# Variants of a minibinder against a DUF4358 domain-containing protein

The target is a DUF4358 domain-containing protein.

Target sequence: MIKKQLIACFMAASLAAASLTGCSGSSSSNETSAQETVADVSLDDVLNDIKEAYGENYVPDSAVDEQMLSDIIGLSPELCESYVAEMPMISTFVETFIGVKAKEGKGEEAEKALNAYRDQLVNDTMQYPMNVAKIQASQVIRHGDYVFFVMLGAPSDEAMEEGDEAALKSAAENNQIAVDIIDGYFK

Starting binder: MTPEERKFELDMRRRFRAMRLNSSFYVKKLEEEGLSDAEFQQFISQLAEIIREMEDVIRDFLANQ

Modelled complex:
Amino acid sequence: MIKKQLIACFMAASLAAASLTGCSGSSSSNETSAQETVADVSLDDVLNDIKEAYGENYVPDSAVDEQMLSDIIGLSPELCESYVAEMPMISTFVETFIGVKAKEGKGEEAEKALNAYRDQLVNDTMQYPMNVAKIQASQVIRHGDYVFFVMLGAPSDEAMEEGDEAALKSAAENNQIAVDIIDGYFK
Amino acid sequence: MTPEERKFELDMRRRFRAMRLNSSFYVKKLEEEGLSDAEFQQFISQLAEIIREMEDVIRDFLANQ
Repeated sequence: MIKKQLIACFMAASLAAASLTGCSGSSSSNETSAQETVADVSLDDVLNDIKEAYGENYVPDSAVDEQMLSDIIGLSPELCESYVAEMPMISTFVETFIGVKAKEGKGEEAEKALNAYRDQLVNDTMQYPMNVAKIQASQVIRHGDYVFFVMLGAPSDEAMEEGDEAALKSAAENNQIAVDIIDGYFK
Repeated sequence: MTPEERKFELDMRRRFRAMRLNSSFYVKKLEEEGLSDAEFQQFISQLAEIIREMEDVIRDFLANQ
């Protein structure tokens, strides 16, 4: 009896809140300046959505400072207006997110640096076998002066047991979750 | 559970899983093809690194108590 009443109250409150929010939201639509720099995309918002989607499967645990960005990733901070980057501190895991807002007109140079980093990882023969599919499934994504490196797709345990082809497919499907979120910000 | 205890549990579970998956790869390779001396040393080195990271996770947790 009390539980049913609480559920009814929550449903009613949710409907009322949604109605009020819906009325307010229409005034803030895309009718603003319509500058083609519409993609003043918050890199923090992108990453927060990714973390929400992956939950406990989001492995990166350490922010990448400018020294590490330069020395480990090979991306000059001078190319960046801003960036958000996280990776594991230790070599056992490889899951990495890098989001860059390059300085005006520097998107291609930033993309080249991230592609070079990805190529370095792909050609590295010292990788842990459990990490190979994650690296192979990684992507560099560019939207103008925004560039991303996304290596967040871990294969399922079942796919790992089946073999390399299944592991890569599983890793690519898992990594695509983050890629789709990023692309959604630029549509 | 405190945020520190939750982080500790997650960090340890991830490393146990990594140890299992990585070892399973080398065991399967041993059964199907055999391992060279270099491959066996690589397996042992990788296992030792995972254990060393688990030790660091434990030390960090204890230092934070």

All structures and binding effects described here are computed predictions, plausible estimates rather than measurements.

1. Mutating binder Arg14 to Phe and Phe25 to Tyr is predicted to weaken binding relative to the starting design, our first reference. In the first helix, Arg14 hydrogen-bonds to the backbone of target Glu56 and Tyr58 and lies against Val59 and Phe93, while Phe25 rests on target Pro129. The variant cannot be placed reliably. Phenylalanine's inability to make those hydrogen bonds is a likely cause, though Tyr25 may contribute.

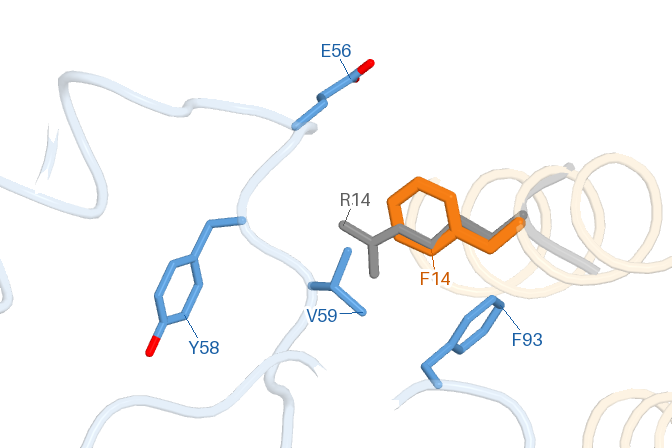
Arg14 to Phe on the earlier pose near target Glu56, Tyr58, Val59 and Phe93, with the old side chain gray, the new one orange and target residues blue. Throughout, dashed lines are the polar contacts of just the one model drawn; the text follows the consensus of the predictions, so the two can differ.

2. Gln46 to Tyr with Ile50 to Asn, in the binder's second helix, underperforms in silico. Both original residues lean on target Tyr128, and the variant has no dependable pose. Added bulk at 46 or lost hydrophobic surface at 50 could each spoil the fit around that ring.

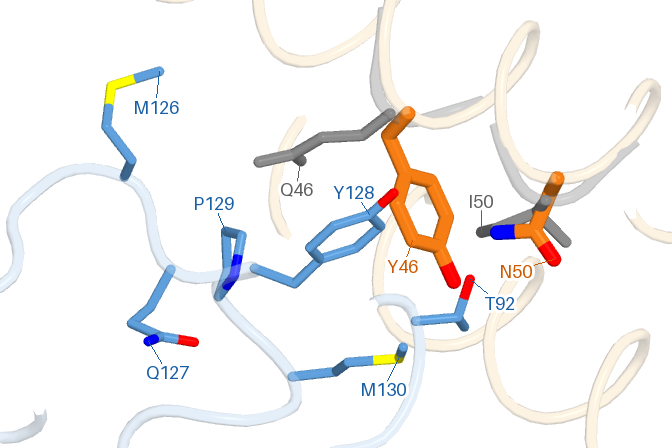
Gln46 to Tyr and Ile50 to Asn on the earlier pose, around target Tyr128 and its neighbours.

3. Phe25 to Leu is predicted to strengthen binding and becomes the reference. Leucine keeps the contact with target Pro129 and adds Met130. Binder Asn22 now meets target Tyr128 and Met130, and binder Gln42 reaches target Met126, suggesting that the smaller side chain lets both helices settle against this loop.

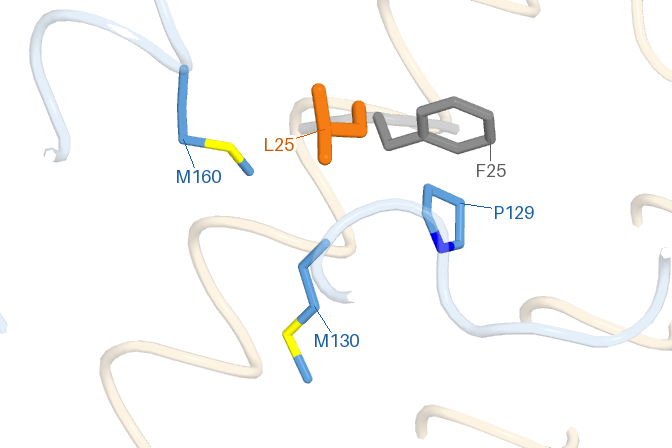
Phe25 to Leu beside target Pro129, Met130 and Met160.

4. Ser23 to Tyr with Glu49 to Gln underperforms badly in silico. In the reference, Ser23 only grazes target Ile7, Phe10 and Met11, and Glu49 hydrogen-bonds to target Tyr128. With no trustworthy pose, the cause is conjecture: tyrosine may not fit beside the target helix, or the neutral amide may be a poorer partner for Tyr128.

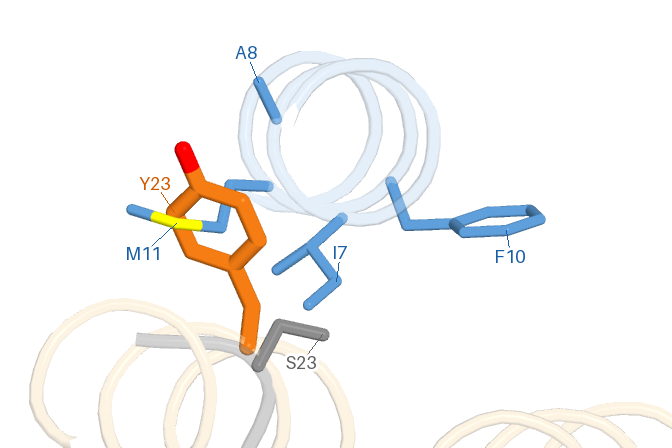
Ser23 to Tyr on the earlier pose, near target Ile7, Phe10 and Met11.

5. Binder Arg15 to Leu brings a large predicted gain in binding and is carried forward. Arginine touches only target Phe93, whereas leucine spans Ile90 and Phe93, a hydrophobic patch that probably prefers an uncharged partner. Binder Lys7 gains a salt bridge to target Asp61, and binder Asp11 reaches target Ile90. These gains apparently outweigh bringing Asp11 near the like-charged Asp61 and parting binder Ala18 from Phe93.

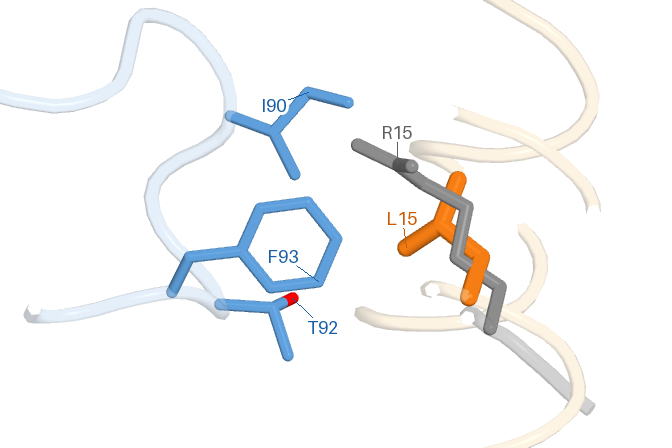
Arg15 to Leu beside target Ile90, Thr92 and Phe93.

6. Asn22 to Leu is predicted to weaken binding sharply. The asparagine sits against target Tyr128 and Met130 and hydrogen-bonds to the Met130 backbone. Leucine is similar in size but cannot make that bond, which may be why no convincing pose emerges.

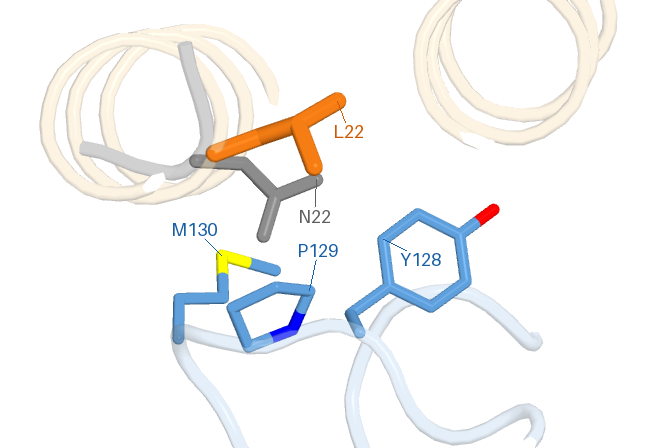
Asn22 to Leu on the earlier pose, with target Tyr128, Pro129 and Met130.

7. Combining binder Leu15 to Tyr, Gln46 to Arg and Glu53 to Gln underperforms by a wide margin in silico. Each new residue finds target partners: Tyr15 adds Thr92, Arg46 adds Pro129 and the Gln127 backbone, and Gln53 keeps most of glutamate's bonds to Ser91 and Thr92. However, the binder shifts, its Asp11 leaves target Ile90, and its Asn22 loses target Tyr128 and the bond to Met130. The larger side chains may be displacing it, but no single mutation can be blamed.

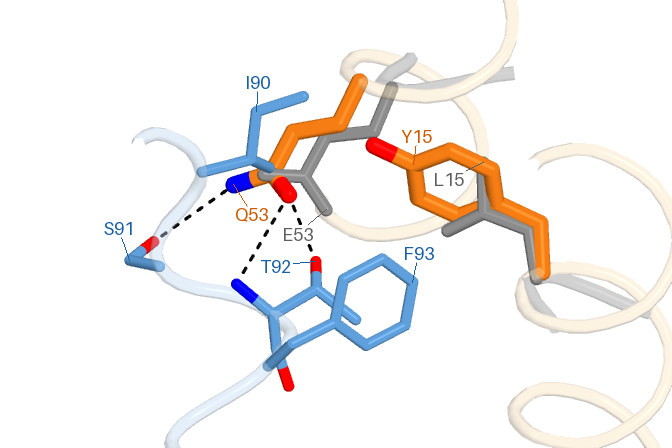
Glu53 to Gln and Leu15 to Tyr around target Ile90, Ser91, Thr92 and Phe93.

8. Arg6 to Glu leaves predicted binding about the same, so the reference stands. Arg6 only brushes target Glu56, and glutamate finds no lasting partner. The binder moves and sheds contacts with target Lys4 and Met11, at no evident cost.

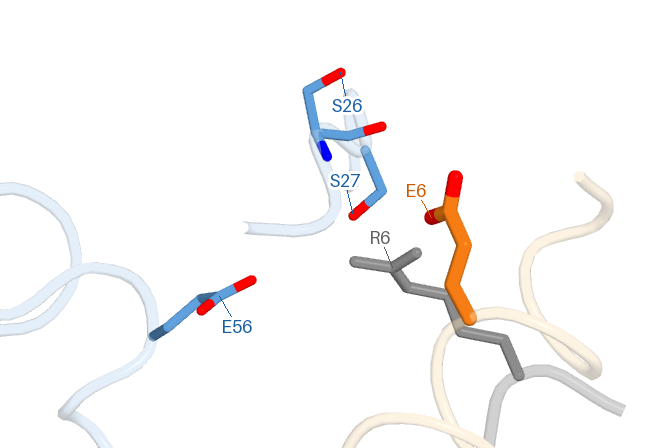
Arg6 to Glu with target Ser26, Ser27 and Glu56.

9. Met19 to Leu with Tyr26 to Trp outperforms the reference in silico, and both are kept. Position 19 loses its contact with target Leu15, while tryptophan rests on target Pro129 as tyrosine does. As the pose adjusts, binder Lys7 settles against target Asp61, and binder Asp37 and Leu47 lose target Lys4 and Met11, respectively. The broader indole may cover the proline better, but the two mutations are not separated.

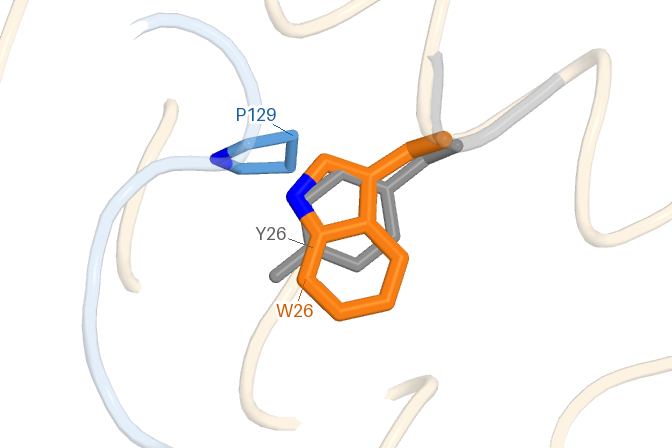
Tyr26 to Trp beside target Pro129.

10. Together, Ser36 to Val, Gln46 to Phe and Val57 to Phe are predicted to weaken binding greatly. Ser36, in the binder's loop, has no regular partner, but Gln46 bonds to the backbone of target Met126 and touches Tyr128, and Val57 meets target Ile90. The variant's placement is uncertain, and the lost hydrogen bond or crowding by either ring could be responsible.

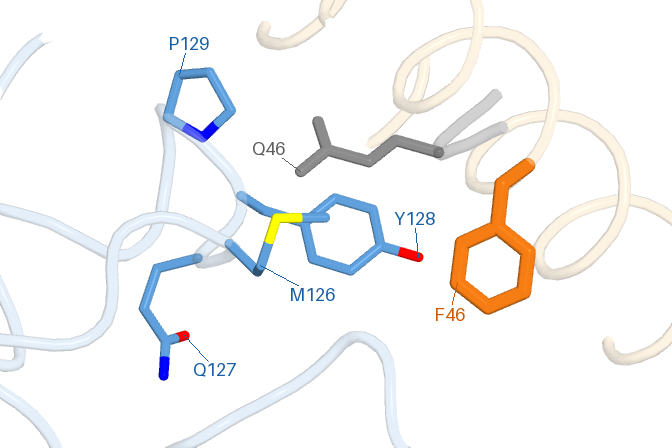
Gln46 to Phe on the earlier pose, near target Met126, Gln127, Tyr128 and Pro129.

11. Asn64 to Ser makes no appreciable difference in silico and is not kept. Neither residue engages the target from this end of the second helix. The pose drifts, and binder Lys7 loses its close packing with target Asp61.

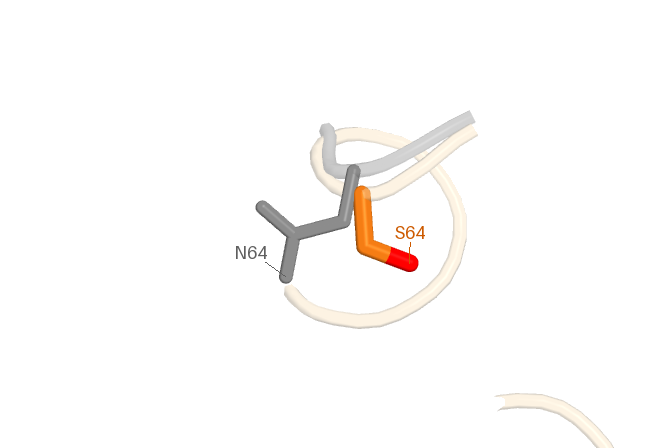
Asn64 to Ser, with no target residue near enough to draw.

12. With Ala18 to Leu, predicted binding falls steeply. Alanine touches target Met130, and leucine reaches Tyr128 as well, but the binder moves. Despite new contacts with target Pro155 and Thr92, binder Asn22 loses both its packing and its hydrogen bond with Met130, and binder Leu21 leaves target Met160. A small residue at 18 probably gives Asn22 room to reach the loop.

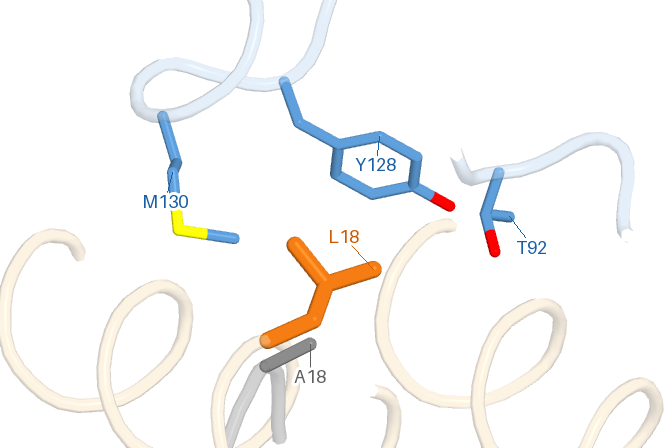
Ala18 to Leu among target Thr92, Tyr128 and Met130.

13. Arg17 to Leu with Gln46 to Met markedly underperforms in silico. Leucine gives up a salt bridge to target Asp157, and methionine stays against target Tyr128 but loses the hydrogen bond to the Met126 backbone. The pose also changes. Either polar loss, or both, could explain the drop.

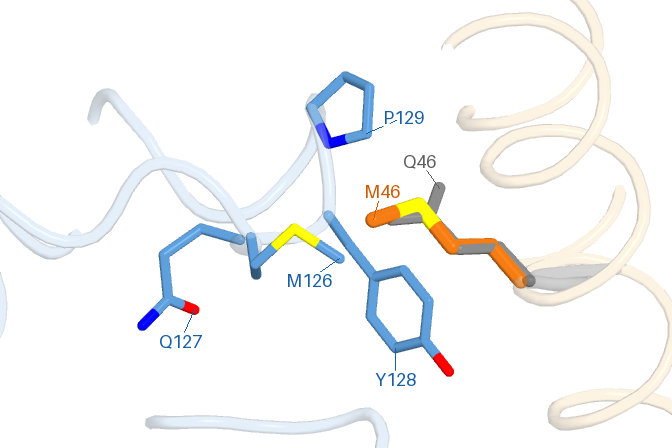
Gln46 to Met beside target Met126, Gln127, Tyr128 and Pro129.

14. Ile58 to Val is level with the reference in silico and is not adopted. Although the pose shifts, neither side chain holds a contact with the target, so trimming a methyl group here seems immaterial.

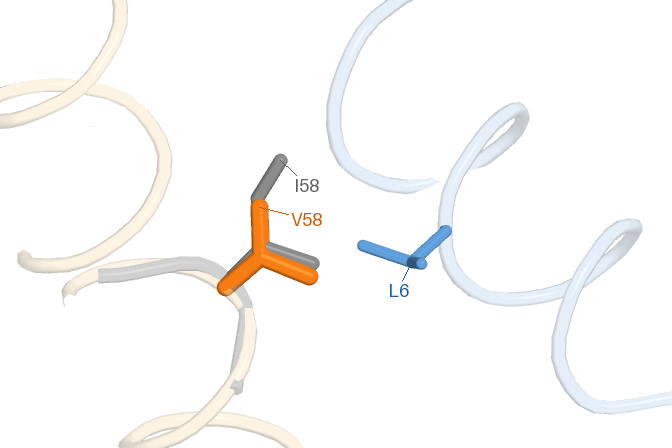
Ile58 to Val with target Leu6.

15. Glu53 to Asp has essentially no predicted effect, and glutamate stays. The shorter acid still touches target Ile90 and hydrogen-bonds to Ser91 and Thr92, losing only the bond to the Ser91 backbone. Elsewhere, binder Leu15 gains target Thr92, while binder Lys28 releases the backbone of target Glu161. Glutamate's full reach appears unnecessary.

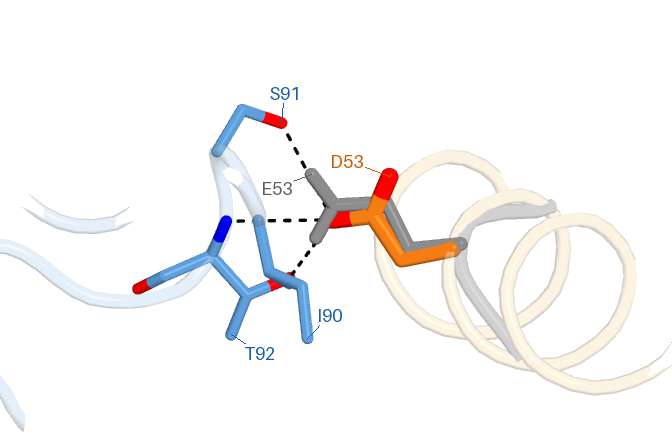
Glu53 to Asp beside target Ile90, Ser91 and Thr92.

16. Arg20 to Lys is neutral in silico, leaving the reference unchanged. The salt bridge to target Asp157 disappears, and binder Leu21 slips off the same residue as the pose moves. This bridge looks dispensable, perhaps because binder Arg17 also pairs with Asp157.

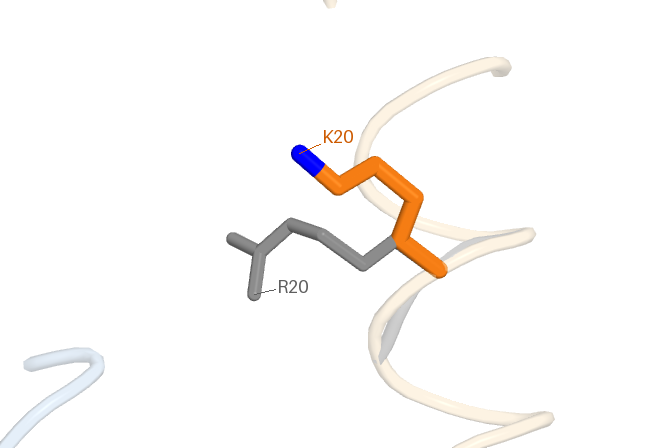
Arg20 to Lys, with no target residue within drawing distance.

17. Leu19 to Met, Glu53 to Asn and Glu55 to Leu are together predicted to strengthen binding, giving a new reference. The restored methionine touches target Ser14, where leucine has no partner. Asn53 keeps target Ile90 and the side-chain bonds to Ser91 and Thr92 but drops the backbone bonds, and position 55 remains out of contact. In the shifted pose, binder Leu15 gains target Thr92 and binder Lys28 loses target Glu161. The methionine contact or the removal of two negative charges might help, but the contacts do not settle it.

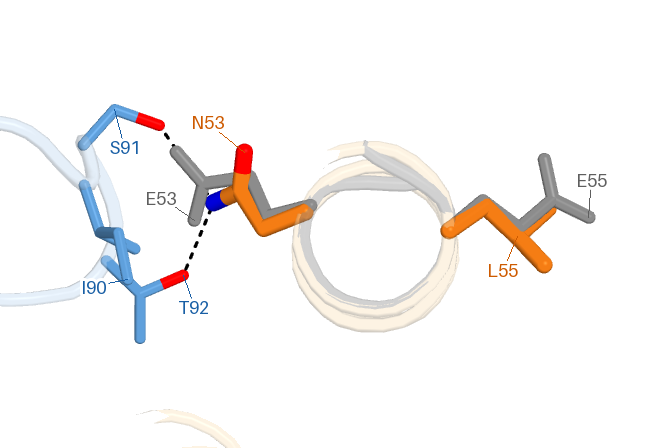
Glu53 to Asn and Glu55 to Leu, with target Ile90, Ser91 and Thr92.

18. Ser24 to Leu with Phe43 to Met roughly matches the reference in silico and is not retained. Position 24 trades target Met11 for Glu161, and position 43 loses target Ile7. Binder Arg20 gains a salt bridge to Glu161, binder Gln46 bonds to the backbone of target Gln127, and binder Leu21 replaces Leu25 against target Met130. Gains and losses seem to cancel.

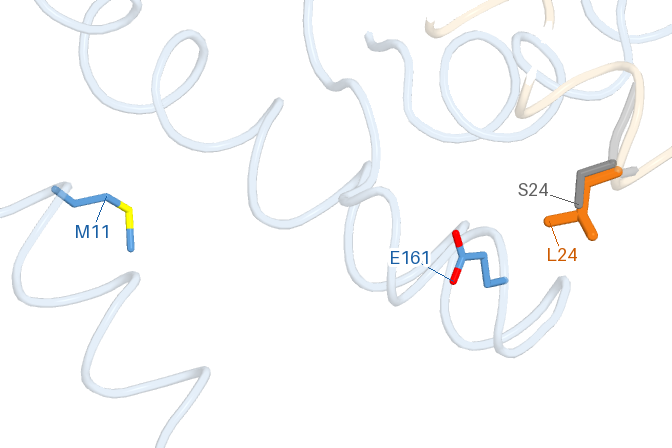
Ser24 to Leu with target Met11 and Glu161.

The best design overall is variant 17, which far outperforms the start in silico. It carries Arg15 to Leu, Phe25 to Leu, Tyr26 to Trp, Glu53 to Asn and Glu55 to Leu.

Final binder: MTPEERKFELDMRRLFRAMRLNSSLWVKKLEEEGLSDAEFQQFISQLAEIIRNMLDVIRDFLANQ

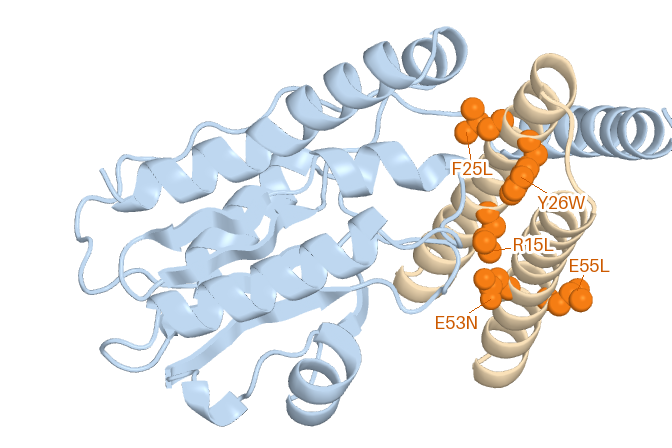
The final complex, with the target pale blue, the binder pale orange and side chains that differ from the start as orange spheres.

The predictions favor a binder that holds two target loops. Against target Ile90 to Phe93, they prefer leucine to arginine at binder position 15, the clearest gain from a single mutation. Position 53 supplies hydrogen bonds to this loop, and Glu, Asp and Asn all appear compatible. Against target Met126 to Met130, they favor a small Ala18, a hydrogen-bonding Asn22 and leucine over phenylalanine at 25, with an aromatic ring at 26 covering the proline.

They also favor keeping binder Arg14, Arg17, Gln46 and Glu49 for their polar contacts, Ile50 and Val57 for packing, and a small Ser23, although that evidence comes only from combined mutations. Binder positions 6, 20, 58 and 64 tolerate the substitutions tried. The main things to avoid are extra bulk at 18 and hydrophobic replacements for side chains that hydrogen-bond to the target's backbone, above all Asn22.